# Tuning a minibinder against an XRE-family helix-turn-helix domain

The target was the XRE-family HTH domain of a DNA-binding transcriptional regulator from Eubacteriales.

Target sequence: MTKPKWTLAELRKQHEPALTQRELAARLNIPASTIGMYEIGKRVPGLPNARAIARFFGVATDDIFFGPSAHRSQNKP

Starting binder sequence: SKKEIEKAIEKAFKELMKKFEKANPDLFKEVEKLKASGDASDKEIDKLAEKLTNALMPLGDKEAPKIPKNVQEEVFDKALEKLLLMVLD

Predicted complex (target, then binder):
Amino acid sequence: MTKPKWTLAELRKQHEPALTQRELAARLNIPASTIGMYEIGKRVPGLPNARAIARFFGVATDDIFFGPSAHRSQNKP
Amino acid sequence: SKKEIEKAIEKAFKELMKKFEKANPDLFKEVEKLKASGDASDKEIDKLAEKLTNALMPLGDKEAPKIPKNVQEEVFDKALEKLLLMVLD
């Protein structure tokens, strides 16, 4: 229905201060490899992790795309 | 220019990956073994991805001064992407 507004990488880089994948991982207690997999779209977070990420950035879960920005609109016709 | 930035990213990425592969031959053997089995669980794949990521981070820290600051993050993002795709594809 709605298009996501941001990729996870965009939210991470827009944060003040900008966060590396390692730093975001530490904040969320999620492995850096898992953050990387979310950003390339090879893993989708389960509901608890998706909610934790959305809460951390202060956005709705549906506003976050878990994948590269080139693929953002491909999953929603 | 945008092309000069992309060229700098590609050069730094290739050099970083060459050093990573040279420094971590046992991890690459683990990747080959996991792919050859054909039945690795998501847990096993994620564990190896974590090992690769944890090995990349100290090398990235060591190599960062050699990489132009304006492209460092993209180089490291690209390197991690490459390593993760090795175990996820």

All structures and outcomes here are model-based predictions, and none was tested experimentally.

## The binder's third and fourth helices

The first trial made D61E and D89Q in the binder, where Asp61 had formed a salt bridge with target Arg22, and Asp89 with target Lys42. Following these changes, the target was predicted to be bound far worse than by the starting design, which remained the running best. No reliable complex emerged, so the longer acid and the lost charge were both suspects.

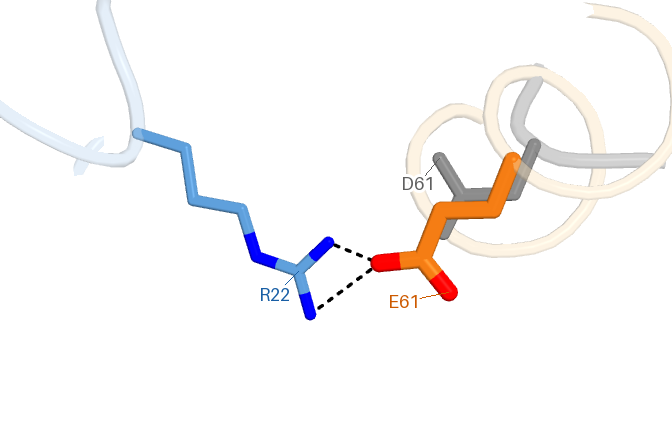
D61E beside target Arg22, with the old side chain in gray, the new one in orange and the target in blue. Throughout, dashed lines are the polar contacts of just the one model drawn; the text follows the consensus of the predictions, so the two can differ.

Next, A49R replaced a third-helix alanine that had grazed target Ser33. The change was predicted to hurt binding severely and was dropped. The binder had no dependable placement, perhaps because arginine was too bulky here or was repelled by target Arg43.

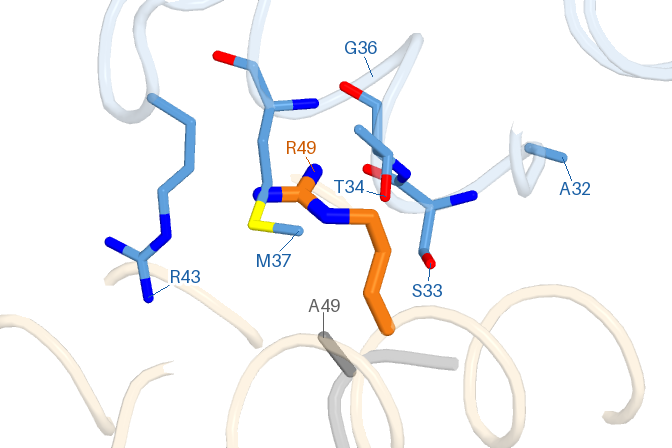
A49R overlaid on the earlier pose, near target Ser33, Met37 and Arg43.

E73K, L80A, L84F and L88V came together. Binder Glu73 had paired with target Arg12 and leaned on Lys13, while binder Leu80 had skimmed target Gln21, Ala32 and Gly36. Binder Leu84 had covered target Gly36, Met37 and Ile40, and binder Leu88 had met target Met37 and Lys42. Upon these changes, the modelled complex formed far less readily, and none was kept. Its geometry was uncertain, though a lysine facing basic residues was a plausible liability.

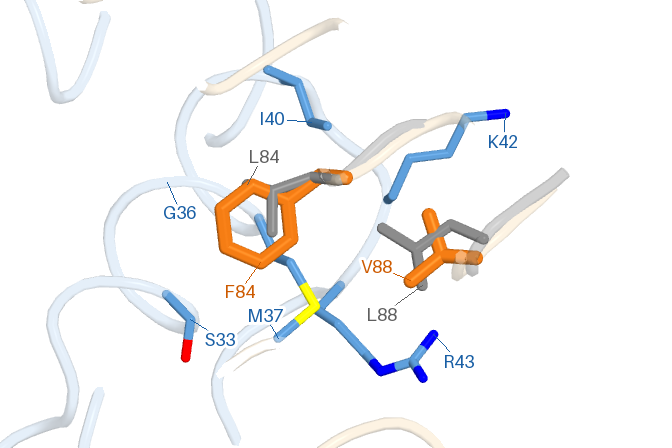
L84F and L88V overlaid on the earlier pose, with target Met37, Ile40 and Lys42.

E50A and L84A shortened a glutamate lying lightly against target Pro31 and Ser33, and the leucine over target Gly36, Met37 and Ile40. Following this pair, predicted binding was far weaker than for the running best, which stood. No clear binding mode remained, possibly because alanine left that nonpolar patch uncovered.

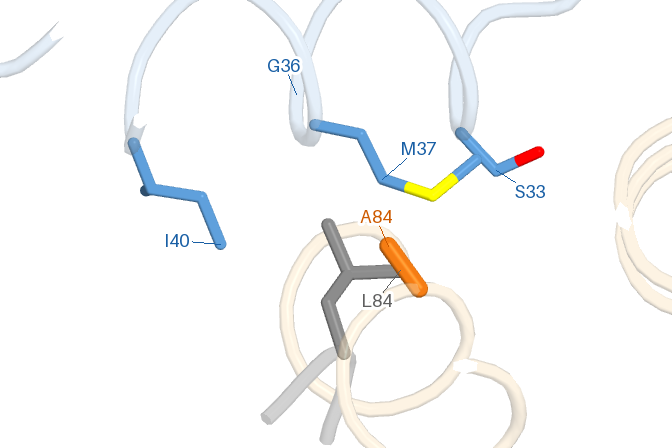
L84A facing target Ser33, Gly36, Met37 and Ile40.

## Around target Arg22 and Ile40

G60F put an aromatic ring on a third-helix glycine that had made no lasting contact with the target. The change was predicted to help binding greatly and entered the running best. Binder Phe60 only brushed target Arg22, but binder Asp42, Glu50 and Glu73 settled against target Arg43, Pro31 and Thr20, respectively, while binder Glu73 and Asp77 let go of target Lys13. So light a touch hardly explained the gain. Replacing flexible glycine may have steadied the helix.

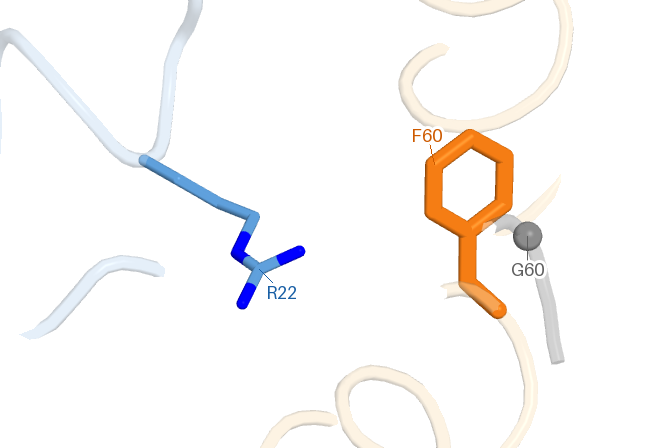
G60F beside target Arg22.

D61H and L85A altered the acid paired with target Arg22 and a leucine resting on target Ile40. Upon these changes, the complex was predicted to form far less readily, and both were discarded. Binder His61 found no stable partner, and binder Ala85 just reached target Met37. The binder shifted, gaining contacts with target Arg43 and Thr34 but losing others with Pro31, Ala32 and Met37, which suggested that one or both old residues had held it in register.

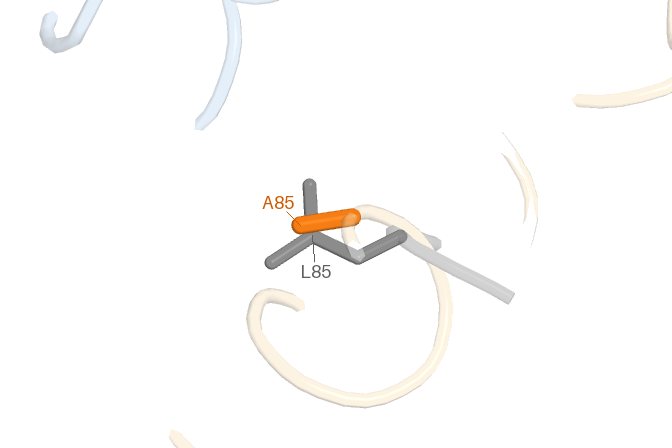
L85A, with the old binder overlaid on the new pose and no target residue near enough to draw.

A49Y enlarged the alanine that had grazed target Ser33 and Met37, while E73Q neutralized the acid that had bridged to target Arg12 and touched Thr20. Following these changes, the target was expected to be held far more weakly than by the running best, which stayed. The model could not settle on an arrangement, and crowding by tyrosine was one possible cause.

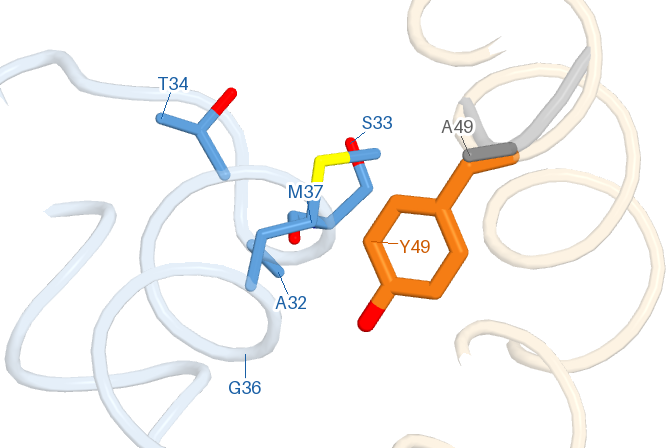
A49Y overlaid on the earlier pose, near target Ser33, Thr34 and Met37.

The next trial combined D77Y and L84F. Binder Asp77 had paired with target Arg12 and lain against Gln21, and binder Leu84 had covered target Ser33, Gly36, Met37 and Ile40. The changes hurt computed binding badly and were rejected. There was no trustworthy complex to inspect, but rigid rings may have fitted poorly where the helices met.

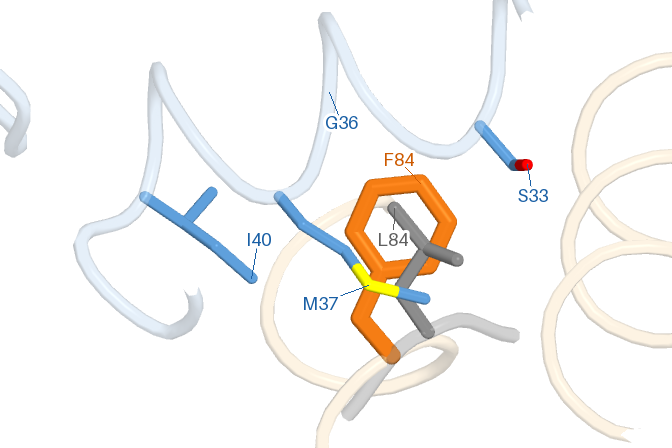
L84F opposite target Ser33, Gly36, Met37 and Ile40.

F60L and F76Q removed rings near target Arg22, which binder Phe60 had brushed and binder Phe76 had pressed against. Upon these changes, the modelled complex formed less readily, so both rings stayed. Binder Leu60 kept the light touch, whereas binder Gln76 merely grazed target Thr20. Binder Asp77 regained target Lys13, but binder Thr53 lost target Ala32, among other small rearrangements. Reduced aromatic cover near the arginine may have mattered, though neither change was isolated.

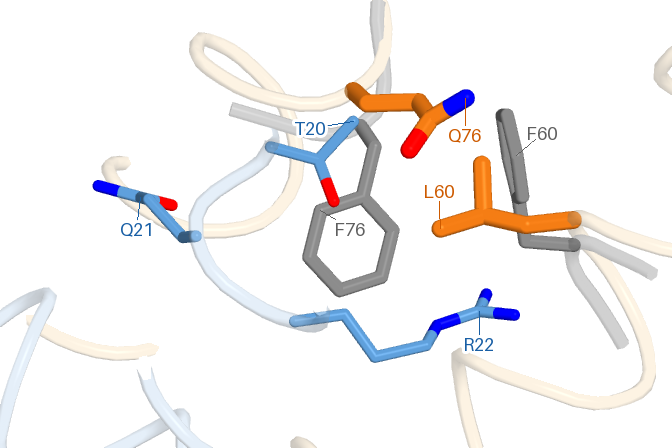
F76Q and F60L with target Thr20, Gln21 and Arg22.

## From target Ala32 to Arg43

A49I and T53L added nonpolar bulk where the alanine had skimmed target Ser33 and Met37 and the threonine had sat against target Ala32 and Ser33. Following these changes, the target was predicted to be bound far worse than by the running best, and neither was retained. The binder could not be placed reliably, perhaps because this stretch approached the target too closely for larger side chains.

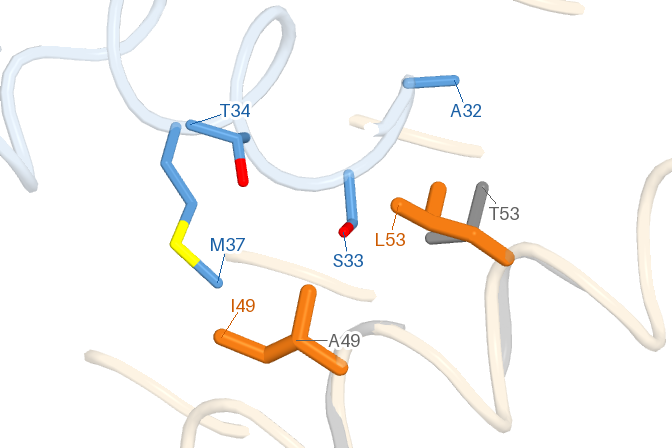
T53L and A49I overlaid on the earlier pose, with target Ala32, Ser33 and Met37.

D42W and D77H replaced acids that had formed salt bridges with target Arg43 and Arg12, respectively, the latter acid also touching target Gln21. The changes were predicted to hurt binding heavily and were dropped. No convincing complex was found. Bulky rings, the combined loss of negative charge, or both could have been responsible.

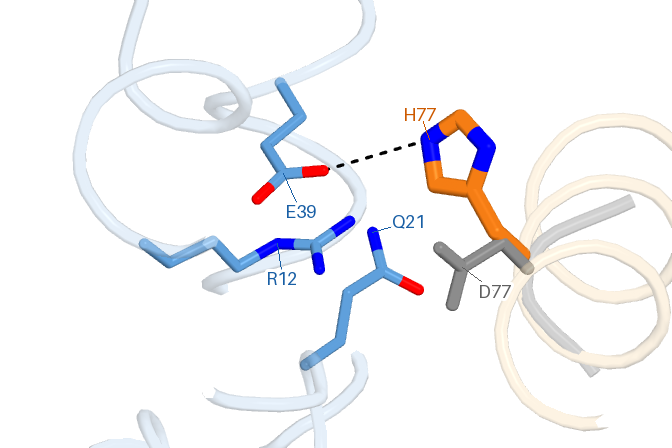
D77H near target Arg12, Gln21 and Glu39.

Then came F76M, D77A, L80Q and L88D. Binder Phe76 had rested on target Arg22, and binder Asp77 had engaged target Arg12 and Gln21. Binder Leu80 had skimmed target Gln21, Ala32 and Gly36, while binder Leu88 had lain against target Met37 and Lys42. Upon these changes, the complex was predicted to form more readily, and the variant became the running best.

Binder Asp88 made a salt bridge with target Arg43 and a backbone hydrogen bond with Lys42. Binder Gln80 hydrogen-bonded to target Gln21, whose backbone also bonded to binder Glu73. These polar links probably outweighed the losses at binder Met76, which had no lasting contact, and Ala77, which only grazed target Gln21. No single change could be credited.

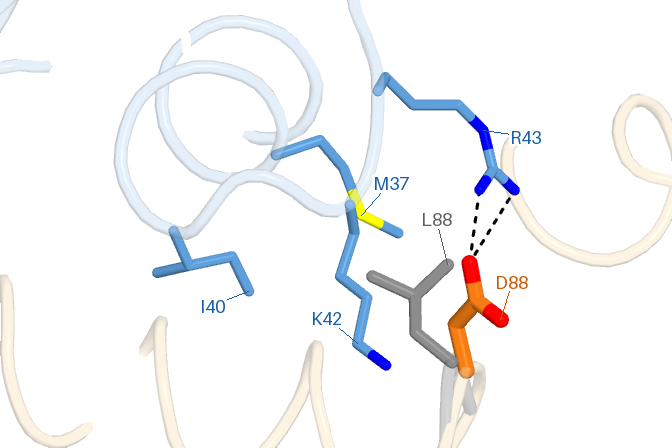
L88D with target Met37, Ile40, Lys42 and Arg43.

## The binder's acidic side chains

A49E, D61K, Q80N and E81A altered, in order, the light contact with target Ser33 and Met37, the salt bridge to Arg22, the hydrogen bond to Gln21 and the packing against Ile40. Following these changes, computed binding fell far below that of the running best, which was kept. The binding mode was unresolved, although lysine facing target Arg22 would probably have turned attraction into repulsion.

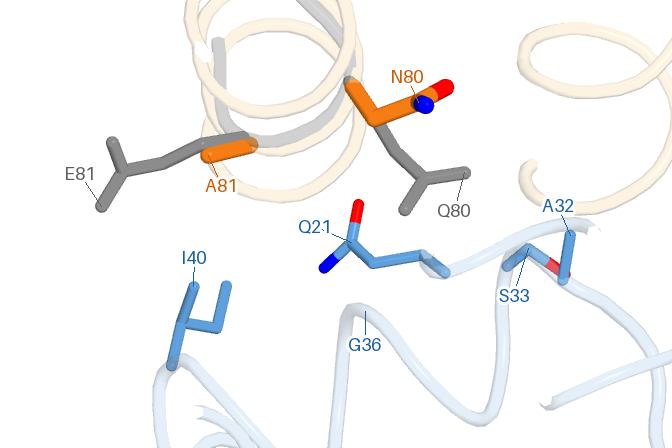
Q80N and E81A overlaid on the earlier pose, near target Gln21, Gly36 and Ile40.

D42A alone removed an acid that had both lain against target Arg43 and paired with its charge. The change was roughly neutral for predicted binding and was not adopted. Binder Ala42 scarcely reached the arginine. The bridge was probably dispensable because binder Asp46 and Asp88 engaged the same partner.

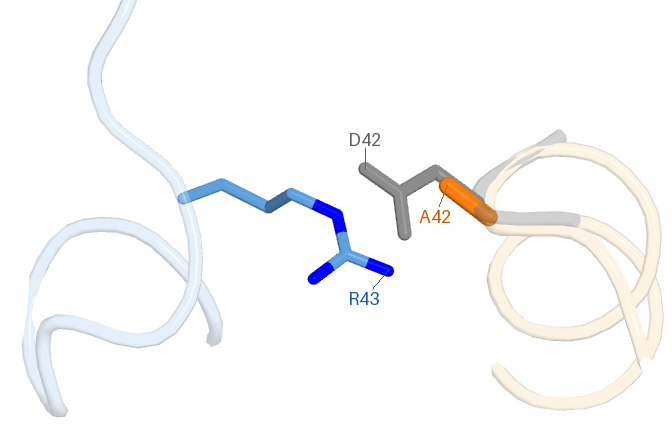
D42A beside target Arg43.

A49S added a hydroxyl next to target Ser33 and Met37, and D61E lengthened the acid paired with target Arg22. Upon these changes, the modelled complex formed far less readily, and both were set aside. No dependable structure showed why, but the result suggested that at least one position was sensitive even to conservative substitution.

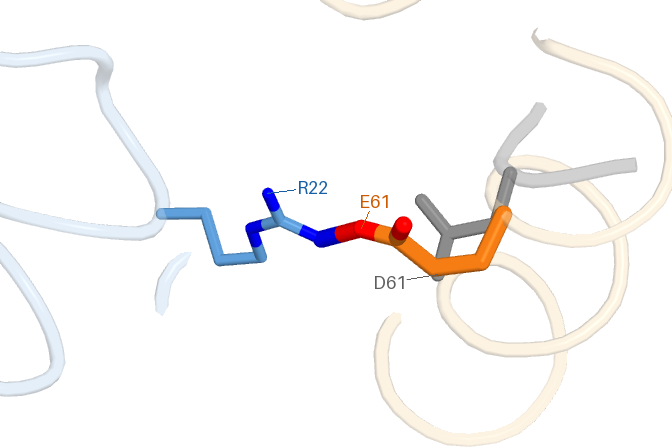
D61E next to target Arg22.

E50K reversed the charge of a glutamate that had rested on target Pro31. Following this change, the target was predicted to be bound far worse than by the running best, so the glutamate stayed. The binder found no clear placement. As the old residue had made no salt bridge to the target, the likely cause was longer-range repulsion from its basic surface.

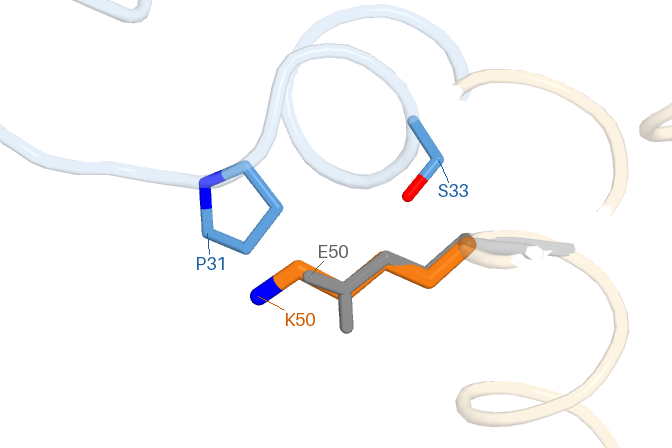
E50K overlaid on the earlier pose, with target Pro31 and Ser33.

## The fourth helix and target Arg12 to Thr20

A49L, E73Q, E81A and L84Y were tried together. Binder Ala49 had grazed target Ser33 and Met37, and binder Glu73 had engaged target Arg12, Thr20 and the Gln21 backbone. Binder Glu81 and Leu84 had shared target Ile40, with the leucine also covering Gly36 and Met37. The changes were predicted to hurt binding sharply and were discarded. The complex was too uncertain to read, but extra bulk against the target helix may have pushed the partners apart.

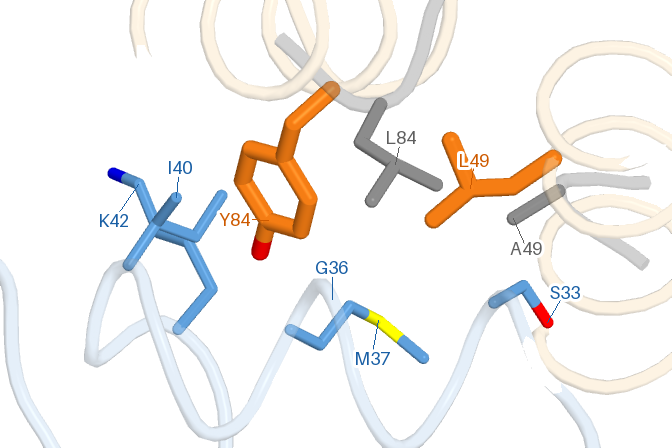
L84Y and A49L around target Ser33, Gly36, Met37 and Ile40.

E73M replaced that same glutamate at target Arg12, Thr20 and Gln21, while A77D restored an acid where alanine had brushed target Gln21. Upon these changes, the complex was predicted to form more readily, giving a new running best.

Binder Met73 nestled against target Lys13, Ala18, Leu19 and Thr20. Binder Asp77 bridged to target Arg12 and Lys13, despite the nearby like charge of target Glu39. Binder Asp88 gained packing with target Lys42, although binder Gln80 lost its hydrogen bond and binder Glu50 loosened from target Pro31. The pair apparently divided the work, with aspartate taking over the charge pairing and methionine adding nonpolar contact.

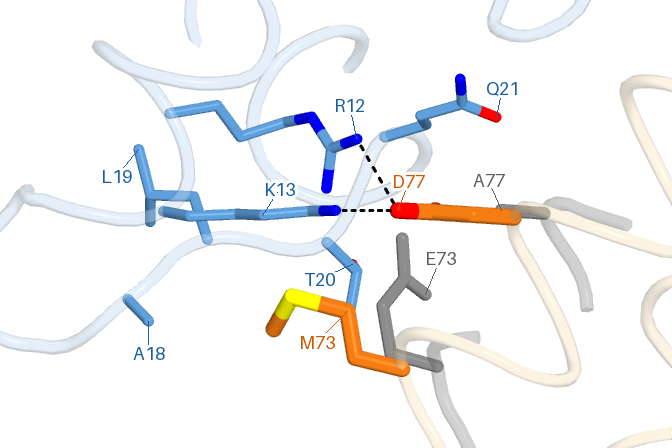
E73M and A77D with target Arg12, Lys13, Ala18, Leu19 and Thr20.

E50Q, M57Y, D61E and M73H followed. Binder Glu50 had skimmed target Pro31 and Ser33, binder Met57 and Asp61 had held target Arg22, and binder Met73 had covered target Lys13 and Ala18 to Thr20. Following these changes, predicted binding was far weaker than for the running best, and none was kept. Binder Gln50 and Glu61 preserved the old contacts, and binder Tyr57 added a hydrogen bond to the backbone of target Arg22. Binder His73, however, lost target Lys13 and Leu19. Thinner packing and a lost negative charge may have contributed, but the contacts did not fully explain so large a drop.

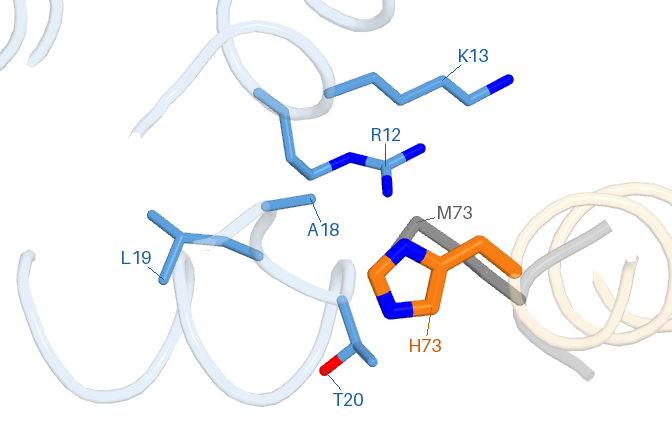
M73H near target Lys13, Ala18, Leu19 and Thr20.

## The whole interface

The best design carried G60F, E73M, F76M, L80Q and L88D, and was predicted to bind far better than the start, with a confidently modelled interface.

Its sequence: SKKEIEKAIEKAFKELMKKFEKANPDLFKEVEKLKASGDASDKEIDKLAEKLTNALMPLFDKEAPKIPKNVQMEVMDKAQEKLLLMVDD

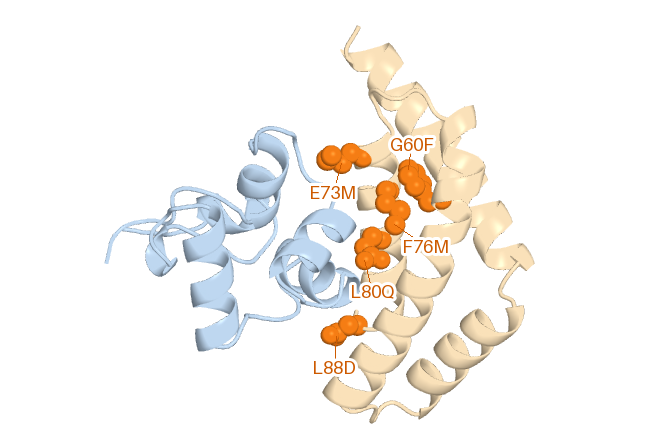
The whole final complex, with the target in pale blue, the binder in pale orange and side chains that differ from the start as orange spheres.

The predictions favored binder acids facing the target's basic residues: Asp61 for target Arg22, Asp77 for target Arg12 and Lys13, Glu74 for target Lys13, and Asp46 and Asp88 for target Arg43. With the last two present, binder Asp42 appeared optional.

Between these charges, they favored well-fitted packing: binder Leu84 over target Gly36, Met37 and Ile40, binder Glu81 and Leu85 on that same isoleucine, binder Thr53 at target Ala32 and Ser33, and binder Met57 on target Arg22. A flexible, nonpolar methionine suited binder position 73 when Asp77 supplied the charge. Phenylalanine in place of binder Gly60 was the only gain traced to a single change.

The predictions argued most directly against arginine at binder position 49 and lysine at 50. Every variant that replaced binder Ala49, Asp61 or Leu84 also fared far worse, though nearly always alongside other changes. On that evidence, they favored keeping a small alanine at 49, a short acid at 61 and a leucine at 84.